User: The target is a globin domain-containing protein: MGCSSSTADVKRGGYSNGKLPEPSAPPPPDPRLPLTARQKFSLEKSWKAVQRNMEEVGMNTLLRLFKEDPSIQDLFPSFKGQTEHQLRNDMGFENQAVMILNIFDEVVEQLNNLDAAISLLTKTGKKHSMIDPDMMMKFEKPFLETVKETLEDRYNEKIEAIYITFTKFVLDHVITGMKGT

The starting design is a 70-residue minibinder: DDEDEIRALFGDLFFNLDFLDDDGDDEAEERARRRLIRFRRHRSEAEIDAWLANQRRLYERFERLLRRAQ

Predicted starting complex, target first:
């Protein structure tokens, strides 16, 4: 007899173990960086493996870049004419290898603040306006190949898609800054 | 020639311009220093500091040459 209506208030108060309503569907990803919250978390987690190997990731990225386009090595007077073996033992190359990943590391810290991330990237781009933007895009392939190597068993099609999206976001906004828009 | 030197200095400074040209961000170089120390465990802080000081010197030269070329 009608007890569910009469006891609804008591049951509301008596539900001290109360279940919160299920959260509404998450909002669609920001089109500027179309990664879901779960994909951003996967990027952040996998990026820790990159951070643990930052010098090696940076060195291998640059060495792959120089192998793909040797004229890029000539842009760096302190690296010009050096072999891979010489570079891997050169303190300046070791330091630059860490610094080449600095912008990526800062953007990972700002995945939930894209206005700040884009501002940072366009500022970086403005500082590199002396160089051909096409050279900047040549970084993409060697970087992605090095990440694949570094992540080993963690690397799969889902991680690959995340890193392609992330790398394109970084390089596209750097290039936008280089062009002065 | 100044143009060749500007290009060479740009190459040597390439990945460090973000913190060397800090545009009033007094903490940018210290953040870069902490990253180097964190990730370059095989080098002493003194070696890192000497390298950063030289990068700053090269940047100051680079800036002077750019002003002269304008």
């Amino acid at each position: 007899m009608g007890c569910s209506s009469s006891t609804a208030d008591v049951k509301r108060g008596g539900y001290s173990n109360g279940k919160l309503p299920e959260p509404s569907a998450p909002p669609p990803p920001d089109p500027r960086l179309p990664l879901t919250a779960r994909q951003k978390f996967s990027l952040e987690k996998s990026w820790k493996a990159v951070q643990r190997n930052m010098e090696e990731v940076g060195m291998n990225t640059l060495l792959r870049l120089f192998k793909e386009d040797p004229s890029i090595q000539d842009l760096f007077p302190s690296f010009k004419g050096q072999t891979e073996h010489q570079l891997r033992n050169d303190m300046g190359f070791e330091n630059q290898a860490v610094m080449i990943l600095n912008i990526f590391d800062e953007v990972v810290e700002q995945l939930n603040n894209l206005d700040a991330a884009i501002s940072l990237l366009t500022k970086t781009g403005k500082k590199h306006s002396m160089i051909d933007p096409d050279m900047m895009m040549k970084f993409e392939k060697p970087f992605l190949e090095t990440v694949k190597e570094t992540l080993e068993d963690r690397y799969n099609e889902k991680i690959e898609a995340i890193y392609i999206t992330f790398t394109k976001f970084v390089l596209d906004h750097v290039i936008t800054g280089m062009k002065g828009t | 020639d100044d143009e060749d030197e500007i290009r060479a200095l740009f190459g040597d400074l390439f990945f460090n311009l973000d913190f060397l040209d800090d545009d009033g961000d007094d903490e940018a170089e210290e953040r870069a220093r902490r990253r180097l120390i964190r990730f370059r465990r095989h080098r002493s802080e003194a070696e890192i500091d000497a390298w950063l000081a030289n990068q700053r010197r090269l940047y100051e030269r680079f800036e002077r040459l750019l002003r002269r070329a304008q």

Where does it sit?

Advisor: The structures and binding effects here are model predictions, so experiments might show something different. Binder F10, F14 and L17 gather around target H128, while binder F15 reaches toward target F76, M99 and I100. Binder L36, F39 and W51 cover a neighbouring surface that includes target M54, N95 and V98. Binder arginines pair with target E55, E94 and D105.

User: I'm tempted to drop the binder edit L17->A. Would I miss a better candidate?

Advisor: No, predicted binding declines, so the starting design remains the current lead. Leucine rests against target K127 and H128, whereas alanine only grazes K127. A methyl group is probably too short to cover this patch.

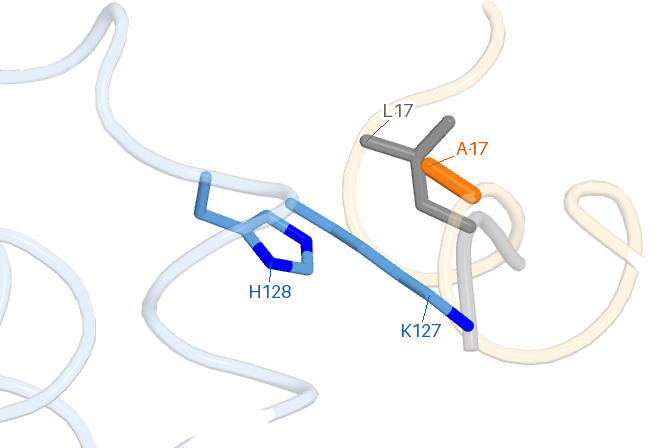
L17->A beside target K127 and H128, with the old side chain gray, the new one orange and target residues blue. These views use one predicted model apiece and draw its polar contacts as dashes; the text follows the consensus of the predictions, so the two can differ.

User: How does the F15->Y candidate bind compared with the current lead?

Advisor: It is predicted to bind about equally well. Tyrosine stays against target M99 and I100, loses L62 and F76, and makes a backbone hydrogen bond to Q96. The gains and losses may offset each other.

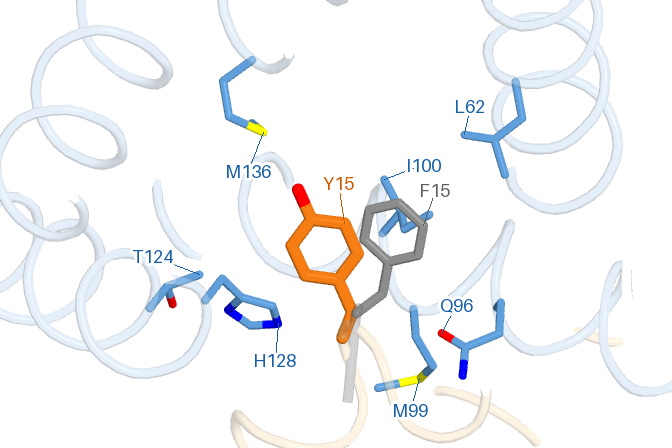
F15->Y with target L62, Q96, M99 and I100.

User: Explain what I48->K does to binding.

Advisor: It greatly impairs predicted binding. Isoleucine only brushes target M91 and lysine has no lasting target contact, so direct contacts hardly explain the drop. Binder D12 also loses contacts with target P77 and S78, suggesting that the charge may disturb the binder's fold or seating.

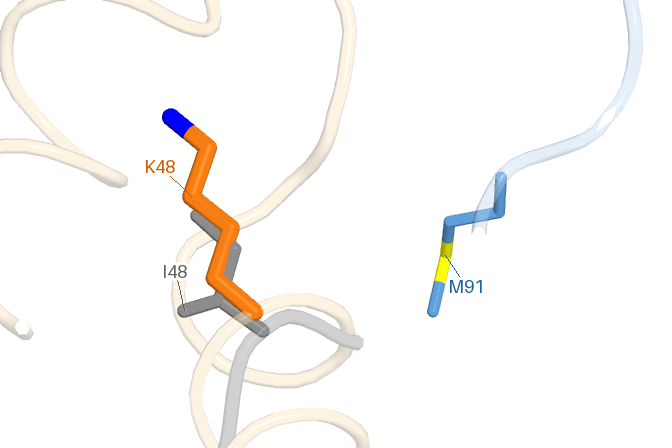
I48->K near target M91.

User: Would dropping L36->I mean missing a better binder?

Advisor: No, it is expected to bind about the same. Both isomers lie against target N95 and M99. Isoleucine gives up target V98, apparently at little net cost.

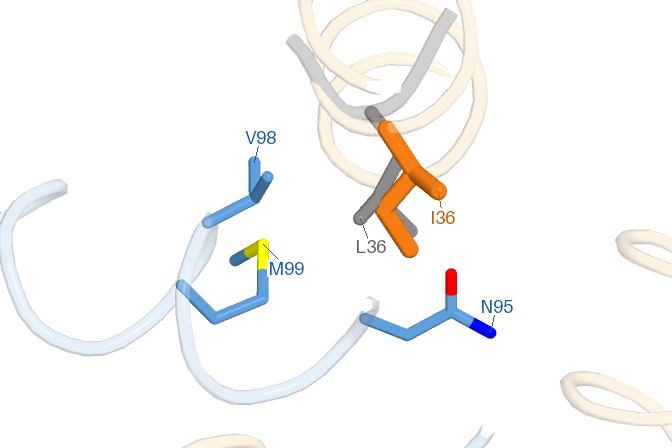
L36->I with target N95, V98 and M99.

User: Describe how F14->Y compares with the current lead.

Advisor: It binds more weakly in the predictions. The ring still meets target F76, H128 and I131 and the backbone hydrogen bond to H128 survives, but contact with target M135 goes. The added hydroxyl may be poorly accommodated in these largely nonpolar surroundings.

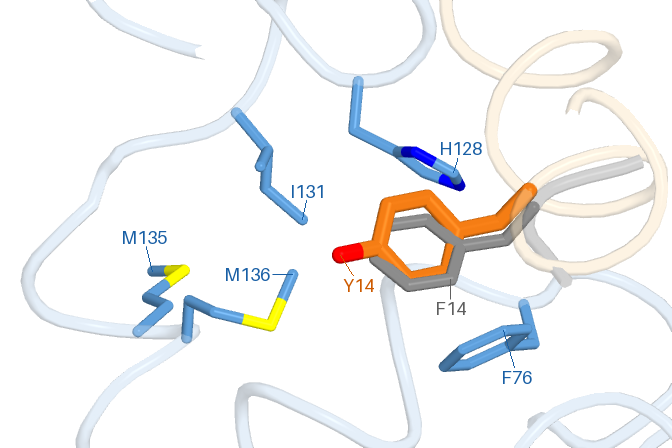
F14->Y among target F76, H128, I131 and M135.

User: What does D22->E do to binding?

Advisor: It leaves computed binding essentially unchanged. Neither residue holds a target contact from this binder loop, and the edit preserves the negative charge.

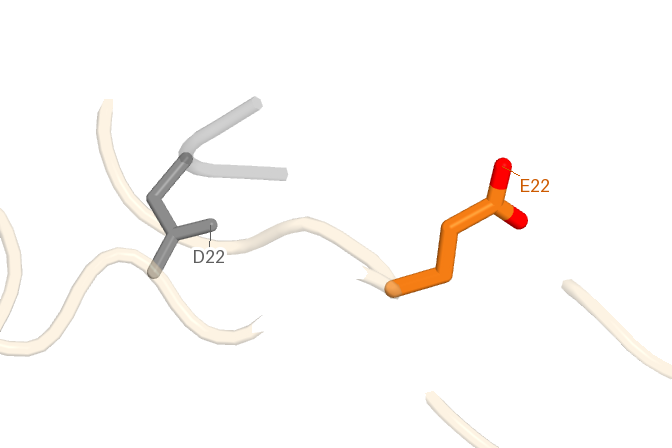
D22->E, with the old binder overlaid on the new pose and no target residue close enough to draw.

User: I'm inclined to set F39->Y aside. Would I lose a better binder?

Advisor: Yes, keep it: predicted binding improves, and this candidate becomes the current lead. The ring, in the binder's third helix, retains target M54 and V98 and now also reaches Q51. Tyrosine plausibly suits a boundary where nonpolar surface meets a polar side chain.

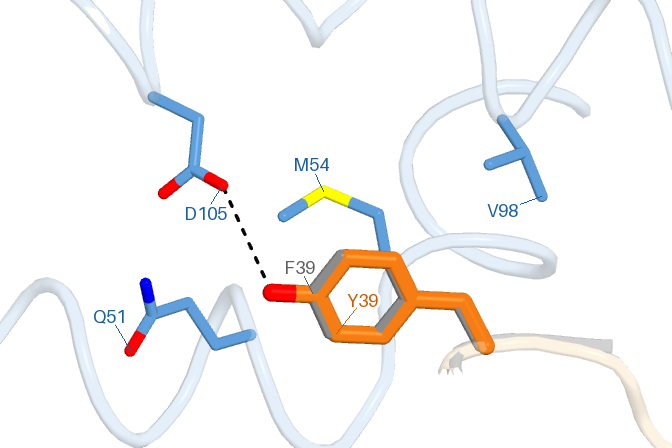
F39->Y with target Q51, M54, V98 and D105.

User: How does adding R41->P compare with the current lead?

Advisor: Modelled binding is weaker. In the current lead, this loop arginine leans on target E55 and forms a salt bridge with E56. Proline does neither. Losing the positive charge probably matters, and proline may also constrain the loop unfavourably.

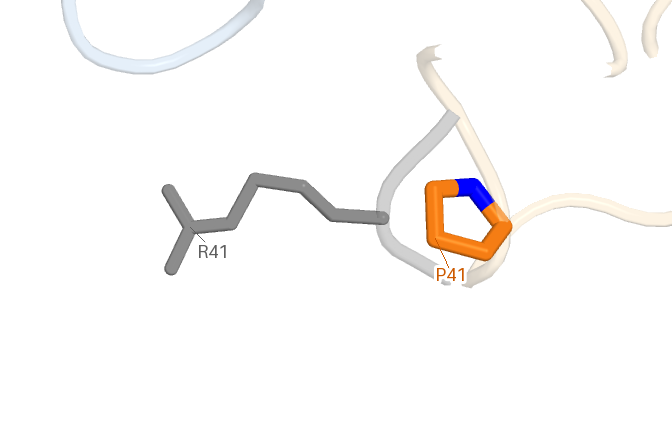
R41->P, with the old binder overlaid on the new pose and no target residue close enough to draw.

User: Explain the effect of F15->D.

Advisor: Predicted binding stays about level. Aspartate loses target L62 and Q96 but still touches M99 and I100, and it hydrogen-bonds to the I100 backbone. That bond may compensate for the smaller surface, and an aromatic ring seems dispensable here.

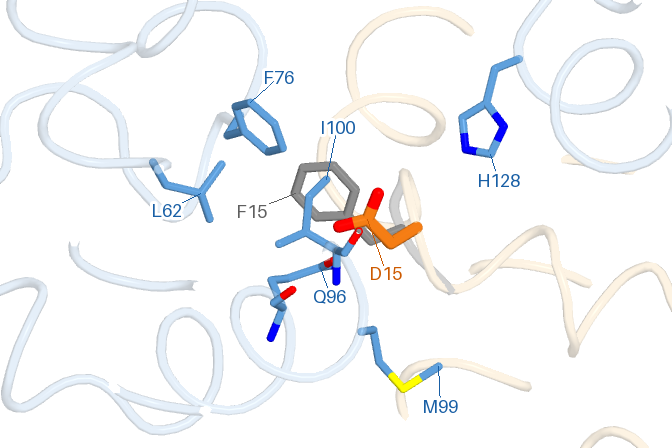
F15->D with target L62, Q96, M99 and I100.

User: Would I overlook a better binder by dropping L17->Q?

Advisor: No, drop it; predicted binding falls sharply. Glutamine contacts target K127, including through a backbone hydrogen bond, but abandons leucine's contact with target H128. Alanine loses that contact too, which suggests that nonpolar cover over H128 matters.

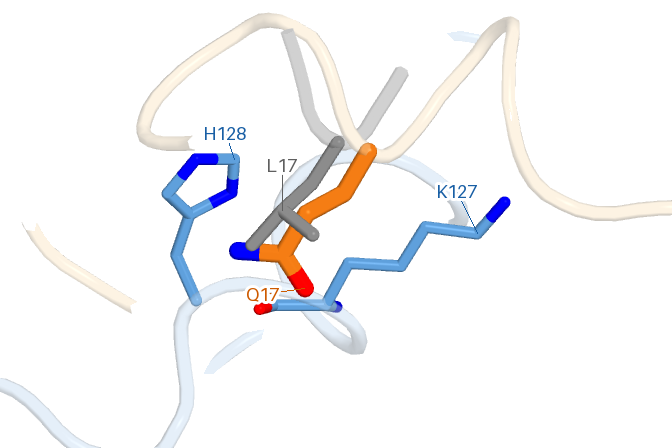
L17->Q beside target K127 and H128.

User: Describe how the D23->Q candidate binds.

Advisor: It is expected to bind much as the current lead does. The loop aspartate only skims target K127 and glutamine finds no stable partner, so there is probably little to lose.

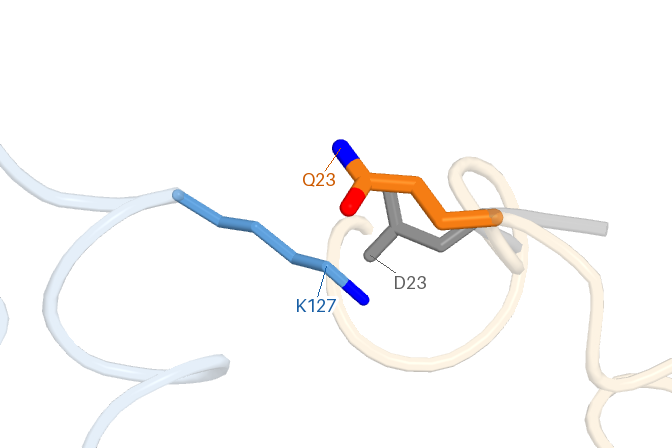
D23->Q near target K127.

User: What does F10->N do to binding?

Advisor: It impairs modelled binding. Phenylalanine in the binder's first helix spreads across target H128, M130 and I131, while asparagine scarcely reaches the latter two. A small polar amide seems a poor substitute for a broad ring on this hydrophobic patch.

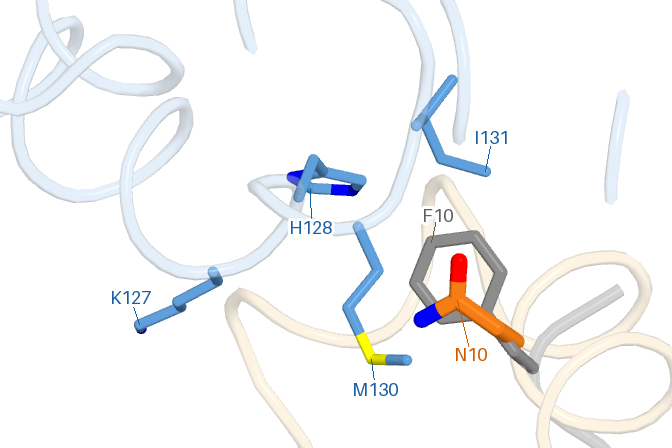
F10->N with target H128, M130 and I131.

User: I'm tempted to drop N16->M. Would that cost me a better binder?

Advisor: Yes, it is predicted to bind better, and it joins F39->Y in the current lead. Asparagine makes only glancing contact with target Q96 and M99, whereas methionine settles against M99. The longer nonpolar chain likely fits that surface better. Binder F19 also gains contact with target N102.

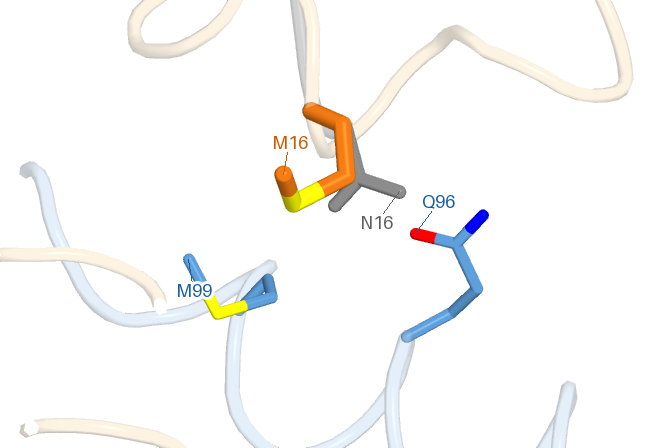
N16->M beside target Q96 and M99.

User: How does F14->Y compare when made on this current lead?

Advisor: Predicted binding is weaker again. Tyrosine preserves the contacts with target F76, H128 and I131, so these don't explain the decline. The cost of burying a hydroxyl remains a possible cause.

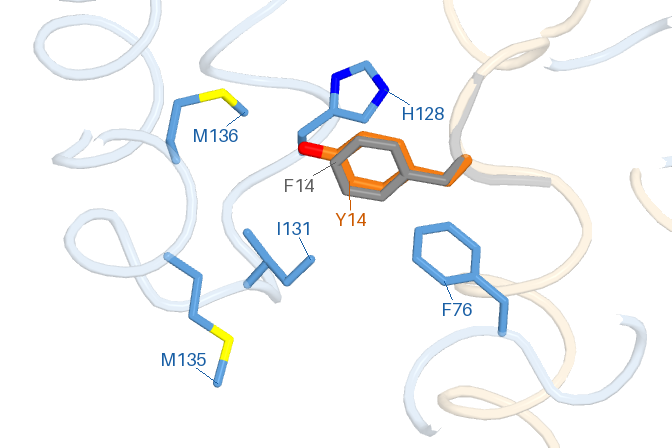
F14->Y among target F76, H128, I131 and M135.

User: Explain what F14->R does.

Advisor: It weakens computed binding. Arginine still meets target F76 and I131 but loses both the packing and the backbone hydrogen bond at H128. Binder L17 also leaves target H128, and binder D18 leaves target T124. Taken with tyrosine, this suggests that the pocket prefers a wholly nonpolar side chain.

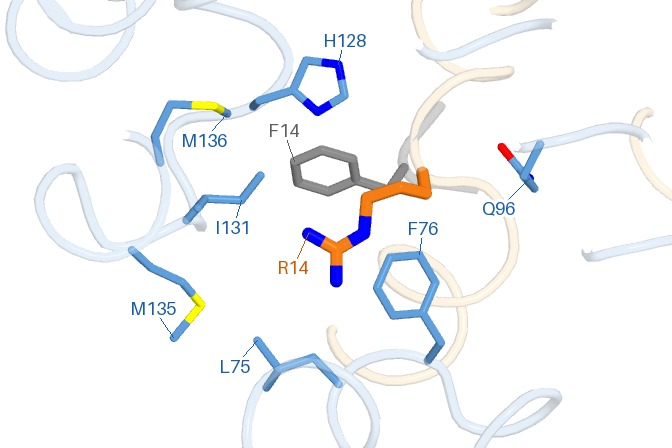
F14->R among target F76, Q96, H128 and I131.

User: Would leaving out F15->M mean missing a better binder?

Advisor: Yes, keep it; predicted binding improves, and the current lead takes on this edit too. Methionine gives up target L62 and F76, keeps I100, adds M99 and H128, and makes a backbone hydrogen bond to Q96. Tyrosine makes that bond without benefit, so the flexible chain's reach to target H128 is the likelier advantage.

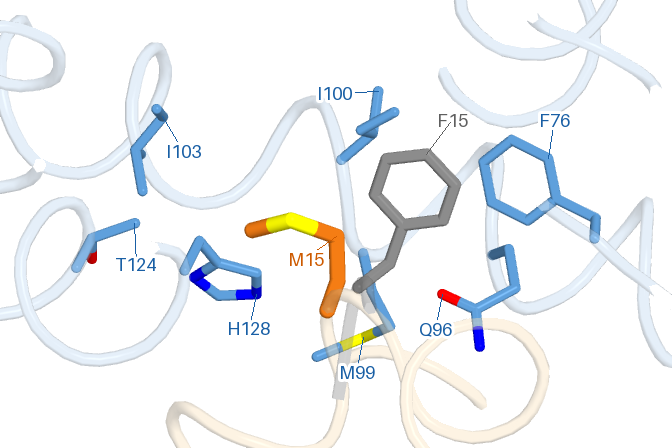
F15->M with target Q96, M99, I100 and H128.

User: Describe how W51->S binds relative to the current lead.

Advisor: It is predicted to bind more weakly. Tryptophan in the binder's fourth helix spans target M91, G92 and N95. Serine offers only a hydrogen bond to N95, which apparently cannot replace that broad coverage.

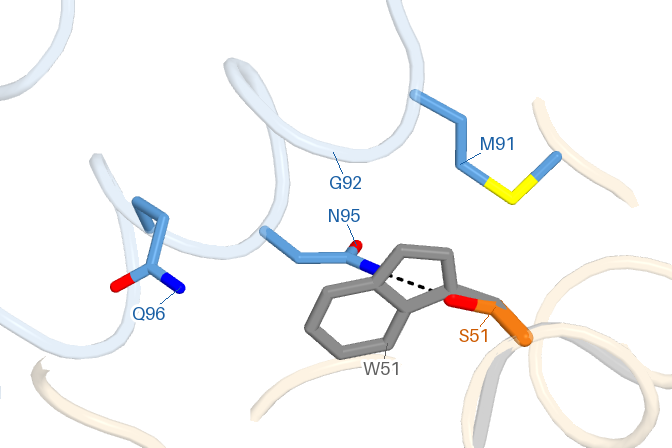
W51->S with target M91, G92 and N95.

User: What does L36->M do to binding?

Advisor: It severely impairs predicted binding. Methionine retains target N95 and M99 and loses V98, but isoleucine does the same harmlessly, so that cannot be the whole explanation. Binder I6, F19 and R41 also lose contacts, hinting at a wider shift in fit.

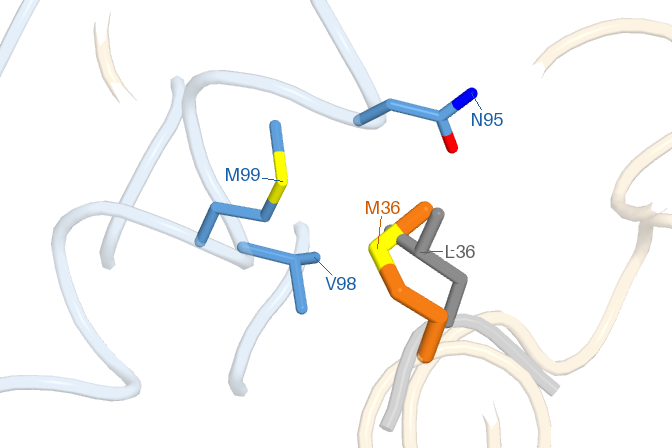
L36->M with target N95, V98 and M99.

User: Which design comes out best overall?

Advisor: The candidate carrying F39->Y, N16->M and F15->M is predicted to bind far better than the start, with a confidently modelled interface. Its sequence is: DDEDEIRALFGDLFMMLDFLDDDGDDEAEERARRRLIRYRRHRSEAEIDAWLANQRRLYERFERLLRRAQ

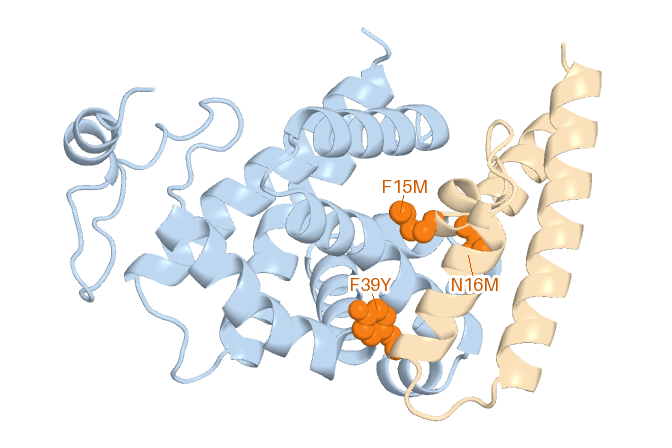
The final complex, with the target pale blue, the binder pale orange and side chains that differ from the start as orange spheres.

User: What does this target want from a binder?

Advisor: The predictions favor nonpolar cover around target H128 and I131, supplied by binder F10, F14 and L17. They favor methionines at binder positions 15 and 16 against target M99, although position 15 also tolerates rings and aspartate. On the neighbouring surface, they favor leucine or isoleucine at binder position 36, tyrosine at 39 toward target Q51, tryptophan at 51 over target G92 and N95, and arginine at 41 beside target E55 and E56.

They argue against small or more polar replacements at binder positions 10, 14, 17 and 51, and against methionine at 36, proline at 41 or lysine at 48, even though that last position hardly meets the target.